# Swapping nanobody residues against a plasmid-related protein

The target is a plasmid-related protein from Pseudomonadota.

Target sequence: MTTEEQLLERYGPLLSLTDLSELLKRSPDGLRISLQSQSEFAVKWNAAKRKVGRRVYFRATDVAGLIDEA

Starting nanobody, numbered sequentially along the chain: QVQLVESGGGMVQPGGSLRLSCAASGFTFSDYLMSWVRRAPGKGPEWVSTILNGSDDTYYADSVKGRFTISRDNAKNTLYLQMNSLKPEDTALYYCARANEESAAYRKYKYWGQGTQVTVSS

Here is the predicted structure of the unmutated complex.
Amino acid sequence: MTTEEQLLERYGPLLSLTDLSELLKRSPDGLRISLQSQSEFAVKWNAAKRKVGRRVYFRATDVAGLIDEA
Amino acid sequence: QVQLVESGGGMVQPGGSLRLSCAASGFTFSDYLMSWVRRAPGKGPEWVSTILNGSDDTYYADSVKGRFTISRDNAKNTLYLQMNSLKPEDTALYYCARANEESAAYRKYKYWGQGTQVTVSS
């Protein structure tokens, strides 16, 4: 199974910050701080972001691509 | 107090069409992404489709792409699923579901309707 197929099976099309922290094995607060930086990590991962009201999600398709690039 | 009520299921022959509706109440509908999830007999939940709060942000499982269309009317607090070219494999109990505060993973959703049965048989 591809990375994208695995993420869609486990999460569906979107991951919350909490879902992403679980996937990347990082604390939610640590990940939030990293995403607020100007690092290459933050630039790439914020491009996967989608907002719904006050809530932030990450597209599973984009997350899969970022994991495979690493 | 969150309520989700599905309707529009029924029996249809292969190749037929149905339109499902989900009436939502007890929360600010336009603030949440919404999903359709189905359960075939003897199987676990299968994610079908998700829509963000804008009508252009839609996602579909590969098994339904090109046949199903998810939509929402935020003024009427209603989620829809137009199902065309139905196959026997689409037979399932279809649930309207709202994402959680802490997780978007459909397997963890806490807010579901009672489901509406779709049966596709010749």

Nothing here is measured in a lab: the structures and the effect of each swap are computed predictions.

## Round 1: Ala104Lys

With Ala104Lys in CDR3, the binder is predicted to hold the target far less avidly. Ala104 nestles against target Leu14, Leu15 and Tyr57, and its backbone hydrogen-bonds to target Asp19. The variant cannot be placed reliably, probably because a long, charged lysine does not fit this snug, largely hydrophobic spot. The starting design remains the incumbent.

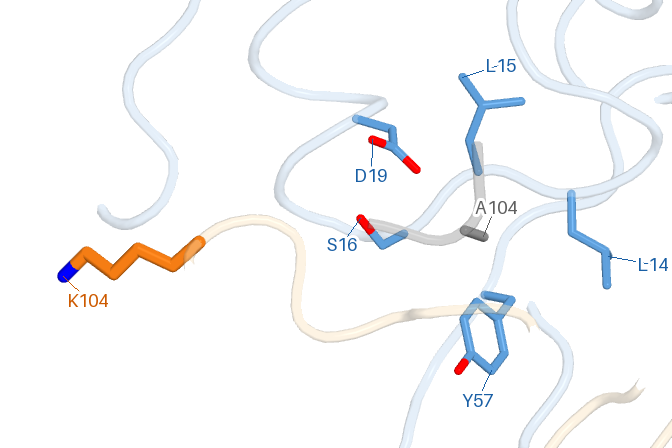
Ala104Lys laid onto the earlier pose, with the old side chain gray, the new one orange, and target Leu14, Leu15, Ser16, Asp19 and Tyr57 blue. Each close-up shows one of several predicted models, with close polar atoms joined by dashes; the text goes by what most predictions agree on, which may be fewer bonds.

## Round 2: Asn100Tyr and Ser103Gly

According to the prediction, the Asn100Tyr/Ser103Gly variant binds far worse than the incumbent, which stays. In CDR3, Asn100 only grazes target Tyr57, while Ser103 hydrogen-bonds to target Asp19. No trustworthy pose emerges afterward. Glycine removes a hydroxyl and may loosen the loop, and tyrosine may crowd it, but their effects cannot be separated.

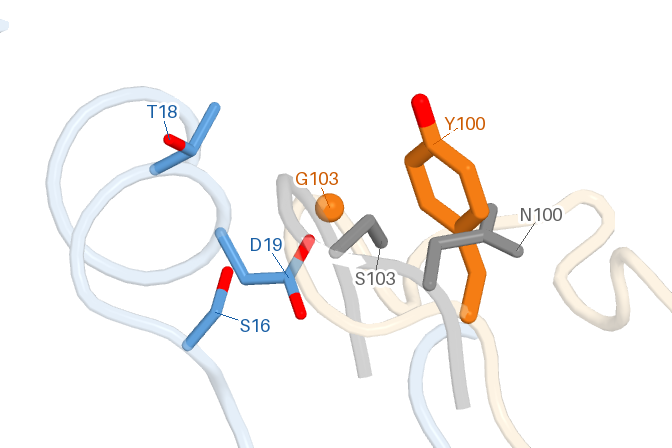
Ser103Gly and Asn100Tyr with target Ser16, Thr18 and Asp19.

## Round 3: Tyr59Arg and Lys108Arg

Pairing Tyr59Arg with Lys108Arg seems to hurt predicted binding badly, so both are dropped. Tyr59 in CDR2 rests on target Pro13 and Leu14. Arginine keeps only Pro13 and lands near the target's Arg50 and Arg59. In CDR3, Arg108 retains the lysine's salt bridge to target Glu22 and adds one to Asp19, but approaches target Arg10. Repulsion and lost packing plausibly outweigh that gain.

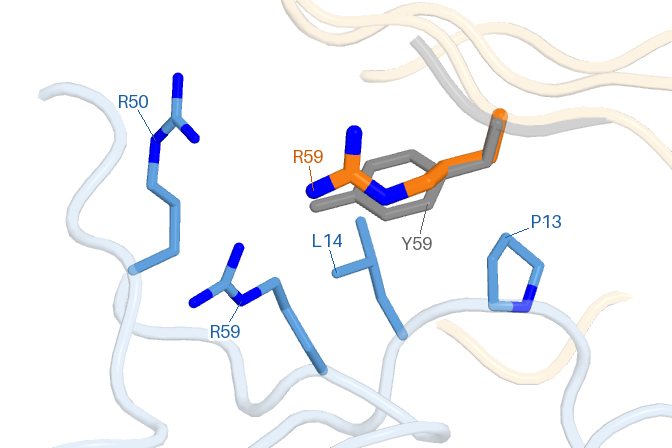
Binder Tyr59Arg with target Pro13, Leu14, Arg50 and Arg59.

## Round 4: Tyr32Leu, Thr50Lys and Leu52Val

With Tyr32Leu, Thr50Lys and Leu52Val, binding is expected to be much weaker, and the incumbent stands. Tyr32 in CDR1 lies against target Arg55 and hydrogen-bonds to it. In CDR2, Thr50 meets target Pro13, and Leu52 meets target Leu14 and Val52. The variant has no dependable pose. The missing hydroxyl, a charge beside the proline or valine's shorter reach could each contribute.

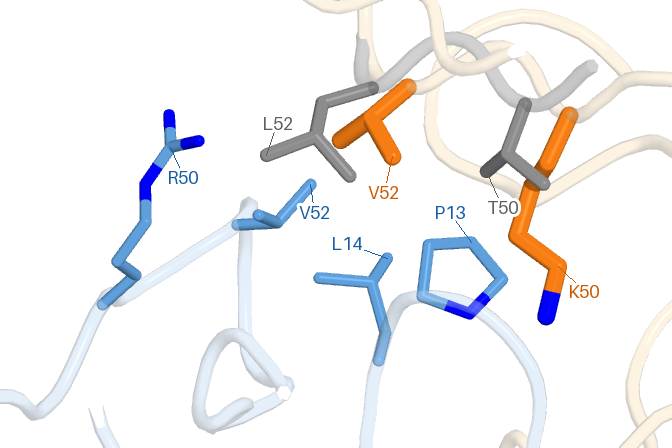
Binder Leu52Val and Thr50Lys with target Pro13, Leu14, Arg50 and Val52.

## Round 5: Glu101Asp

The prediction has the Glu101Asp variant binding better than the incumbent, so it takes over. Either acid at this CDR3 position forms a salt bridge with target Arg55, and the shorter aspartate may hold it with less side-chain motion. Binder Asp31 loses its backbone hydrogen bond to that arginine, however, so the contacts alone do not explain the gain.

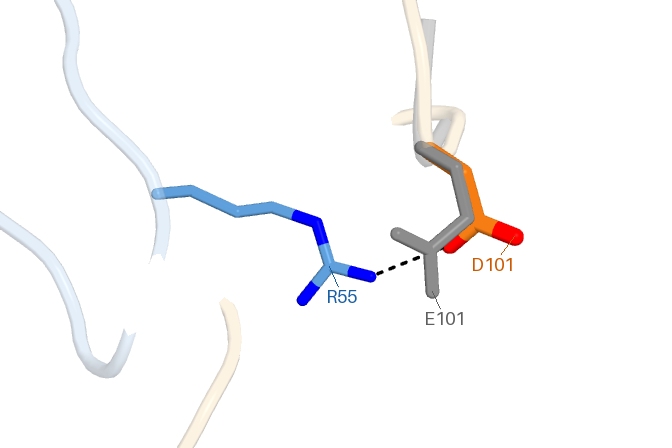
Glu101Asp with target Arg55.

## Round 6: Met34Leu and Asn53Asp

Met34Leu plus Asn53Asp seems not to matter for predicted binding, and the pair is not kept. Position 34 in CDR1 makes no lasting target contact with either side chain. In CDR2, Asp53 leans on target Val52 as the similarly sized asparagine does. Binder Leu33 picks up target Leu14, without evident benefit.

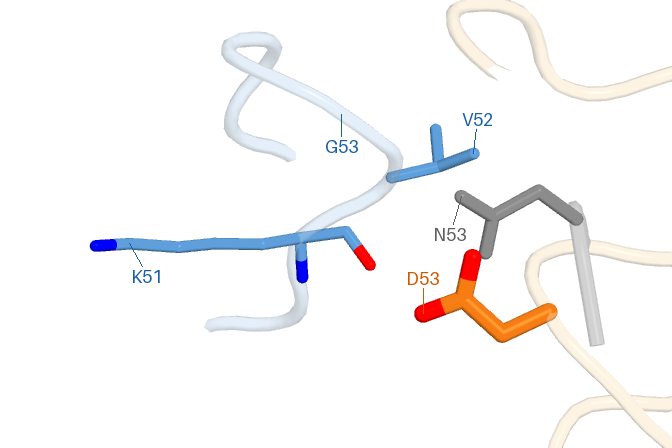
Asn53Asp with target Lys51, Val52 and Gly53.

## Round 7: Tyr32Asp, Leu52Asp and Ala105Trp

With Tyr32Asp, Leu52Asp and Ala105Trp, the modelled grip is far weaker, and the incumbent stays. Beforehand, Tyr32 engages target Arg55, Leu52 covers target Leu14, Arg50 and Val52, and Ala105 in CDR3 touches target Tyr11. Afterward the pose is too uncertain to read. Despite the nearby arginines, the aspartates may sacrifice too much packing, or tryptophan may simply be too large.

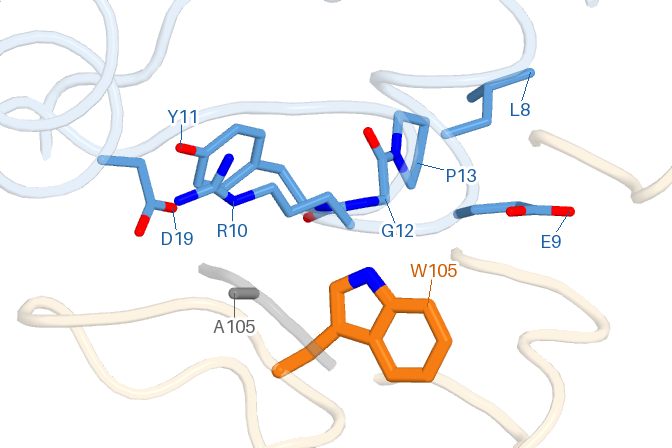
Ala105Trp with target Leu8 through Pro13 and Asp19.

## Round 8: Asn53Asp and Tyr106Trp

According to the prediction, the Asn53Asp/Tyr106Trp variant binds about as well as the incumbent, which is retained. Position 53 still touches target Val52. Tyr106 in CDR3 lies along target Glu9, Tyr11 and Gly12 and hydrogen-bonds to the Glu9 backbone. Tryptophan loses these contacts but preserves a backbone-to-backbone hydrogen bond with target Tyr11, suggesting that the tyrosine's particular side-chain contacts are dispensable.

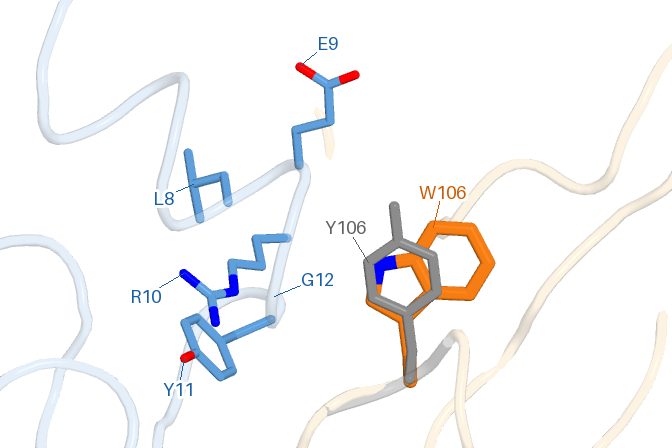
Tyr106Trp with target Leu8 through Gly12.

## Round 9: Asn53Gln, Tyr59Trp and Asn100Tyr

The combination of Asn53Gln, Tyr59Trp and Asn100Tyr appears very harmful to predicted binding and is discarded. Each swap enlarges a side chain: Asn53 beside target Val52, Tyr59 on target Pro13 and Leu14, and Asn100 at the edge of target Tyr57. Crowding is plausible, though no reliable pose shows it. Asn100Tyr also features in round 2, which makes it suspect without isolating it.

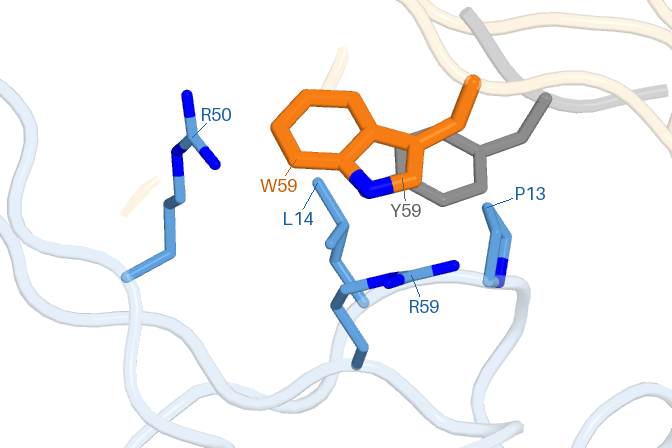
Binder Tyr59Trp with target Pro13, Leu14, Arg50 and Arg59.

## Round 10: Asp101Pro and Ser103Thr

With Asp101Pro and Ser103Thr, the nanobody is expected to bind less avidly, so the incumbent holds. Proline gives up the salt bridge to target Arg55 and scarcely reaches that residue. Threonine keeps the serine's hydrogen bond to target Asp19. The lost charge pair looks the likelier cause, although the swaps come together.

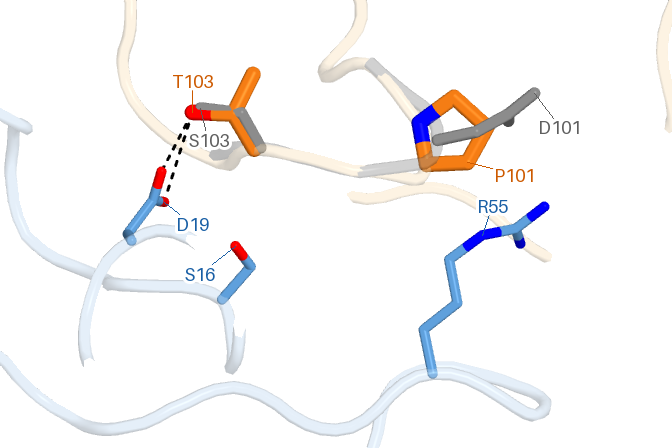
Ser103Thr and Asp101Pro with target Ser16, Asp19 and Arg55.

## Round 11: Asn53Asp, Ala99Pro and Tyr106Trp

The Asn53Asp/Ala99Pro/Tyr106Trp variant is computed to bind better than the incumbent, and all three swaps carry forward. Asp53 stays on target Val52, and Trp106 again keeps only the backbone bond to target Tyr11. That pair is neutral in round 8, which points to Ala99Pro, at least in this background. Like alanine, proline merely brushes target Tyr57, so it may act by stiffening CDR3 in a useful shape.

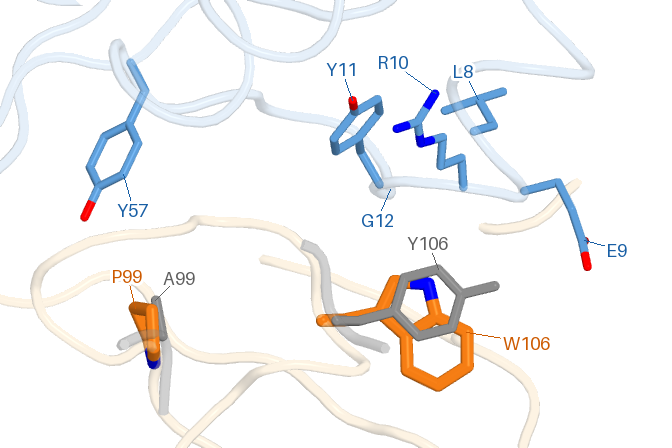
Tyr106Trp and Ala99Pro with target Leu8 through Gly12 and Tyr57.

## Round 12: Asp53Phe

Asp53Phe seems to damage predicted binding severely and is rejected. Phenylalanine still contacts target Val52, but other contacts shift. Binder Leu52 leaves that valine, Tyr32 stops packing against target Arg55, and Glu102 loses its backbone bond to target Thr18. Framework Trp47 gains target Leu8 and Trp106 bonds to the target's Glu9 backbone, while binder Asp62 nears the like-charged target Glu5. The bulky ring may be tilting the binder out of its fit.

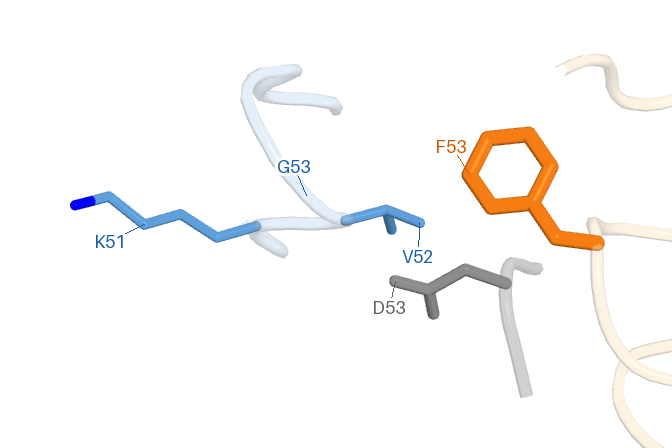
Asp53Phe with target Lys51, Val52 and Gly53.

## Round 13: Leu33Ile, Thr50Val and Tyr59His

With Leu33Ile, Thr50Val and Tyr59His, predicted affinity falls, and the incumbent remains. In CDR1, Ile33 keeps target Tyr57 and adds Leu14 and Val52. Val50 keeps target Pro13 and adds Leu14, while His59 keeps Pro13 but trades Leu14 for target Arg59. Binder Asp31 also regains its backbone bond to target Arg55, and Ala104 reaches target Ser16. These mostly added contacts do not explain the decline.

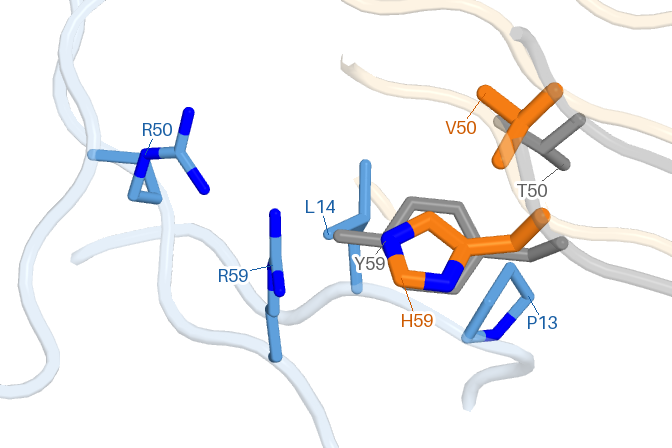
Binder Tyr59His and Thr50Val with target Pro13, Leu14, Arg50 and Arg59.

## Round 14: Glu102Asp

By the prediction, the Glu102Asp variant binds much like the incumbent, so glutamate stays. This CDR3 residue hydrogen-bonds to target Ser16 and Thr18 through its backbone in both versions, which is probably why shortening the side chain matters little.

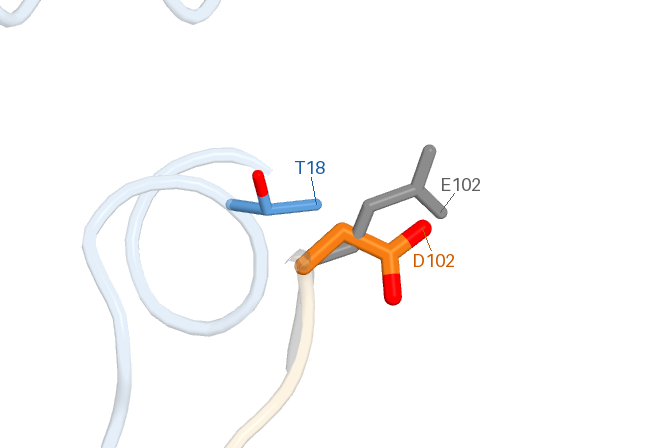
Glu102Asp with target Thr18.

## Round 15: Glu102Leu, Ala105Met and Trp106Leu

Together, Glu102Leu, Ala105Met and Trp106Leu seem to weaken modelled binding greatly, and none is kept. Leu102 loses the backbone bonds to target Ser16 and Thr18. Met105 still touches target Tyr11, but Leu106 loses its bond there and makes no stable contact. Binder Ala104 also leaves target Leu14 and Leu15, and Arg107 loses its bond to the target's Glu9 backbone. Much of CDR3 appears unseated, though no single swap can be blamed.

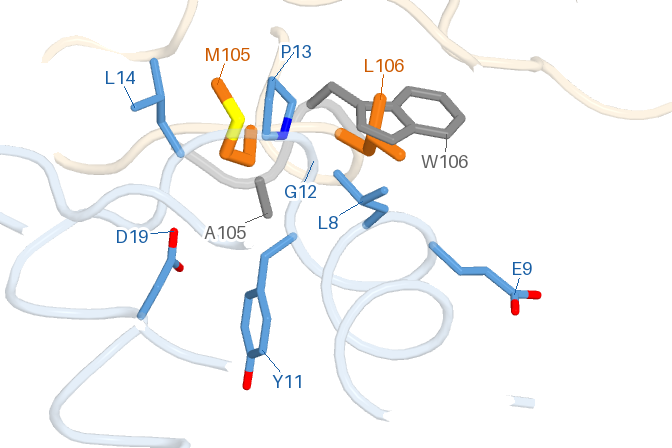
Ala105Met and Trp106Leu with target residues including Glu9, Tyr11, Leu14 and Asp19.

## Round 16: Pro99Arg

With Pro99Arg, the binder is predicted to hold on far less tightly, so proline stays. Where proline only skims target Tyr57, arginine packs against it and forms a hydrogen bond, but also brings positive charge near target Arg55. Repulsion, bulk or lost loop rigidity probably costs more than the new contacts return.

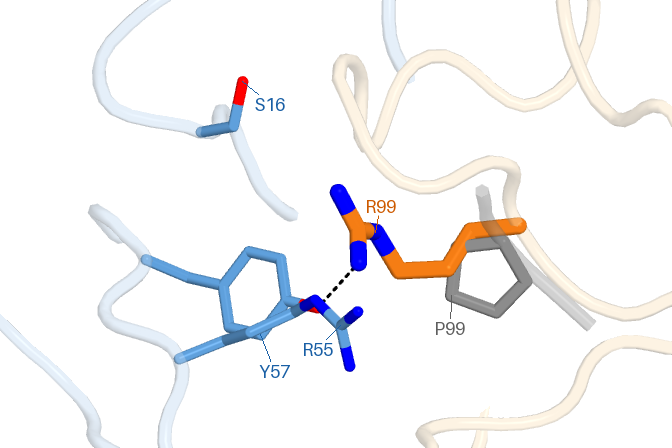
Pro99Arg with target Ser16, Arg55 and Tyr57.

## Round 17: Ser55Asn and Ser103Thr

According to the prediction, the Ser55Asn/Ser103Thr variant binds better and becomes the incumbent. Binder position 55 in CDR2 has no persistent target contact before or after, and Thr103 preserves the hydrogen bond to target Asp19. Branched threonine might steady the loop, but the contacts do not explain the gain or assign it to either swap. The result does strengthen the case against Asp101Pro in round 10.

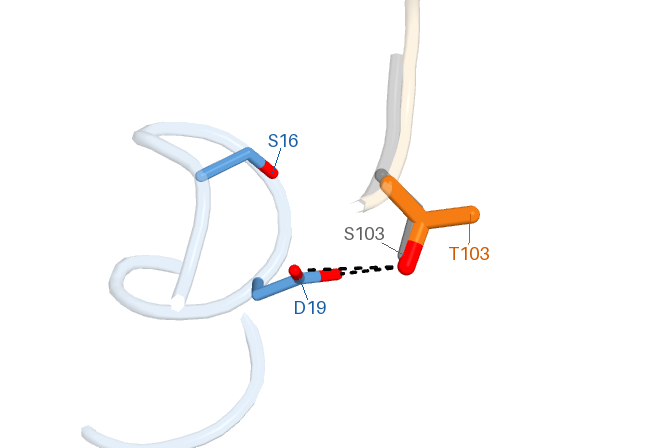
Ser103Thr with target Ser16 and Asp19.

## Round 18: Asp53Asn, Pro99Ala and Thr103Ser

Reverting with Asp53Asn, Pro99Ala and Thr103Ser seems to hurt predicted binding, and the incumbent stands. Asn53 keeps target Val52 and Ser103 keeps target Asp19, while Ala99 loses the faint touch on target Tyr57. Binder Asp31 leaves target Gly53, Leu33 gains target Leu14, and Lys108 forms a salt bridge with target Glu22. A looser CDR3 would fit rounds 11 and 17, but remains an inference.

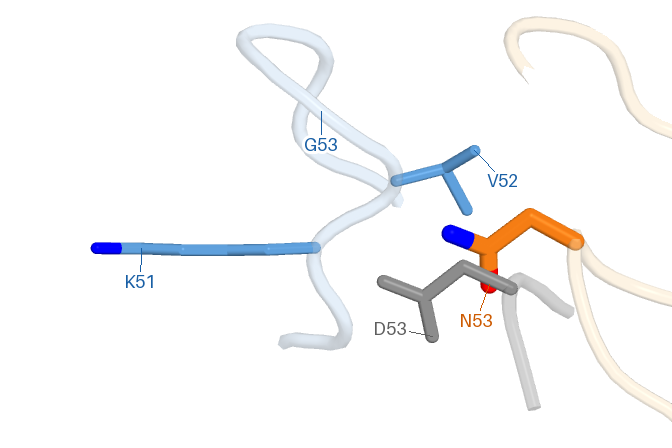
Asp53Asn with target Lys51, Val52 and Gly53.

## The final design

The best design comes from round 17 and is predicted to bind far better than the start, with a confidently modelled interface. It carries Asn53Asp, Ser55Asn, Ala99Pro, Glu101Asp, Ser103Thr and Tyr106Trp.

Final sequence: QVQLVESGGGMVQPGGSLRLSCAASGFTFSDYLMSWVRRAPGKGPEWVSTILDGNDDTYYADSVKGRFTISRDNAKNTLYLQMNSLKPEDTALYYCARPNDETAAWRKYKYWGQGTQVTVSS

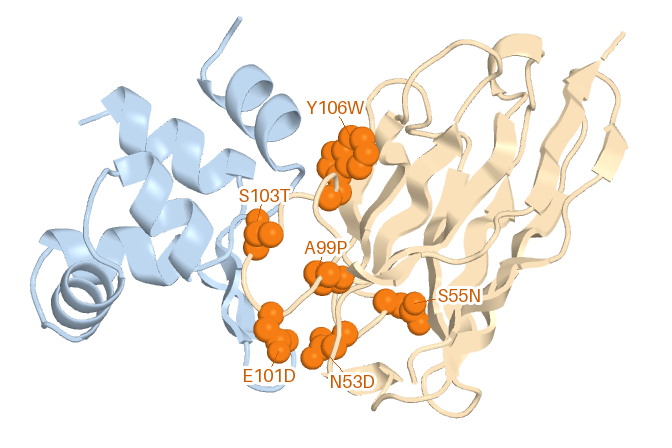
The final complex, with the target pale blue, the binder pale orange and side chains that differ from the start as orange spheres.

## What this target wants from a binder

The predictions favor a closely fitted CDR3: small Ala104 against target Leu14, Leu15 and Tyr57, a hydroxyl at 103 for target Asp19, and a short acid at 101 for target Arg55. Proline is preferred at 99, perhaps for loop shape. Positions 102 and 106 bond through their backbones, with either acid tolerated at 102 and tyrosine or tryptophan at 106. Binder Arg107, never varied, pairs with target Glu9.

Outside CDR3, the favored designs keep Tyr32 on target Arg55 and Leu33 on target Tyr57. Binder Trp47, Thr50, Leu52 and Tyr59 cover the target's nonpolar Pro13, Leu14 and Val52, and binder Asp57 pairs with target Arg50. Binder position 53 suits a compact aspartate or asparagine.

The predictions disfavor lysine at 104, phenylalanine at 53 and new positive charge near the target's arginines. Extra contacts are a poor guide here: the predicted gains come from modest swaps that preserve the key polar bonds and may steady the loop presenting them.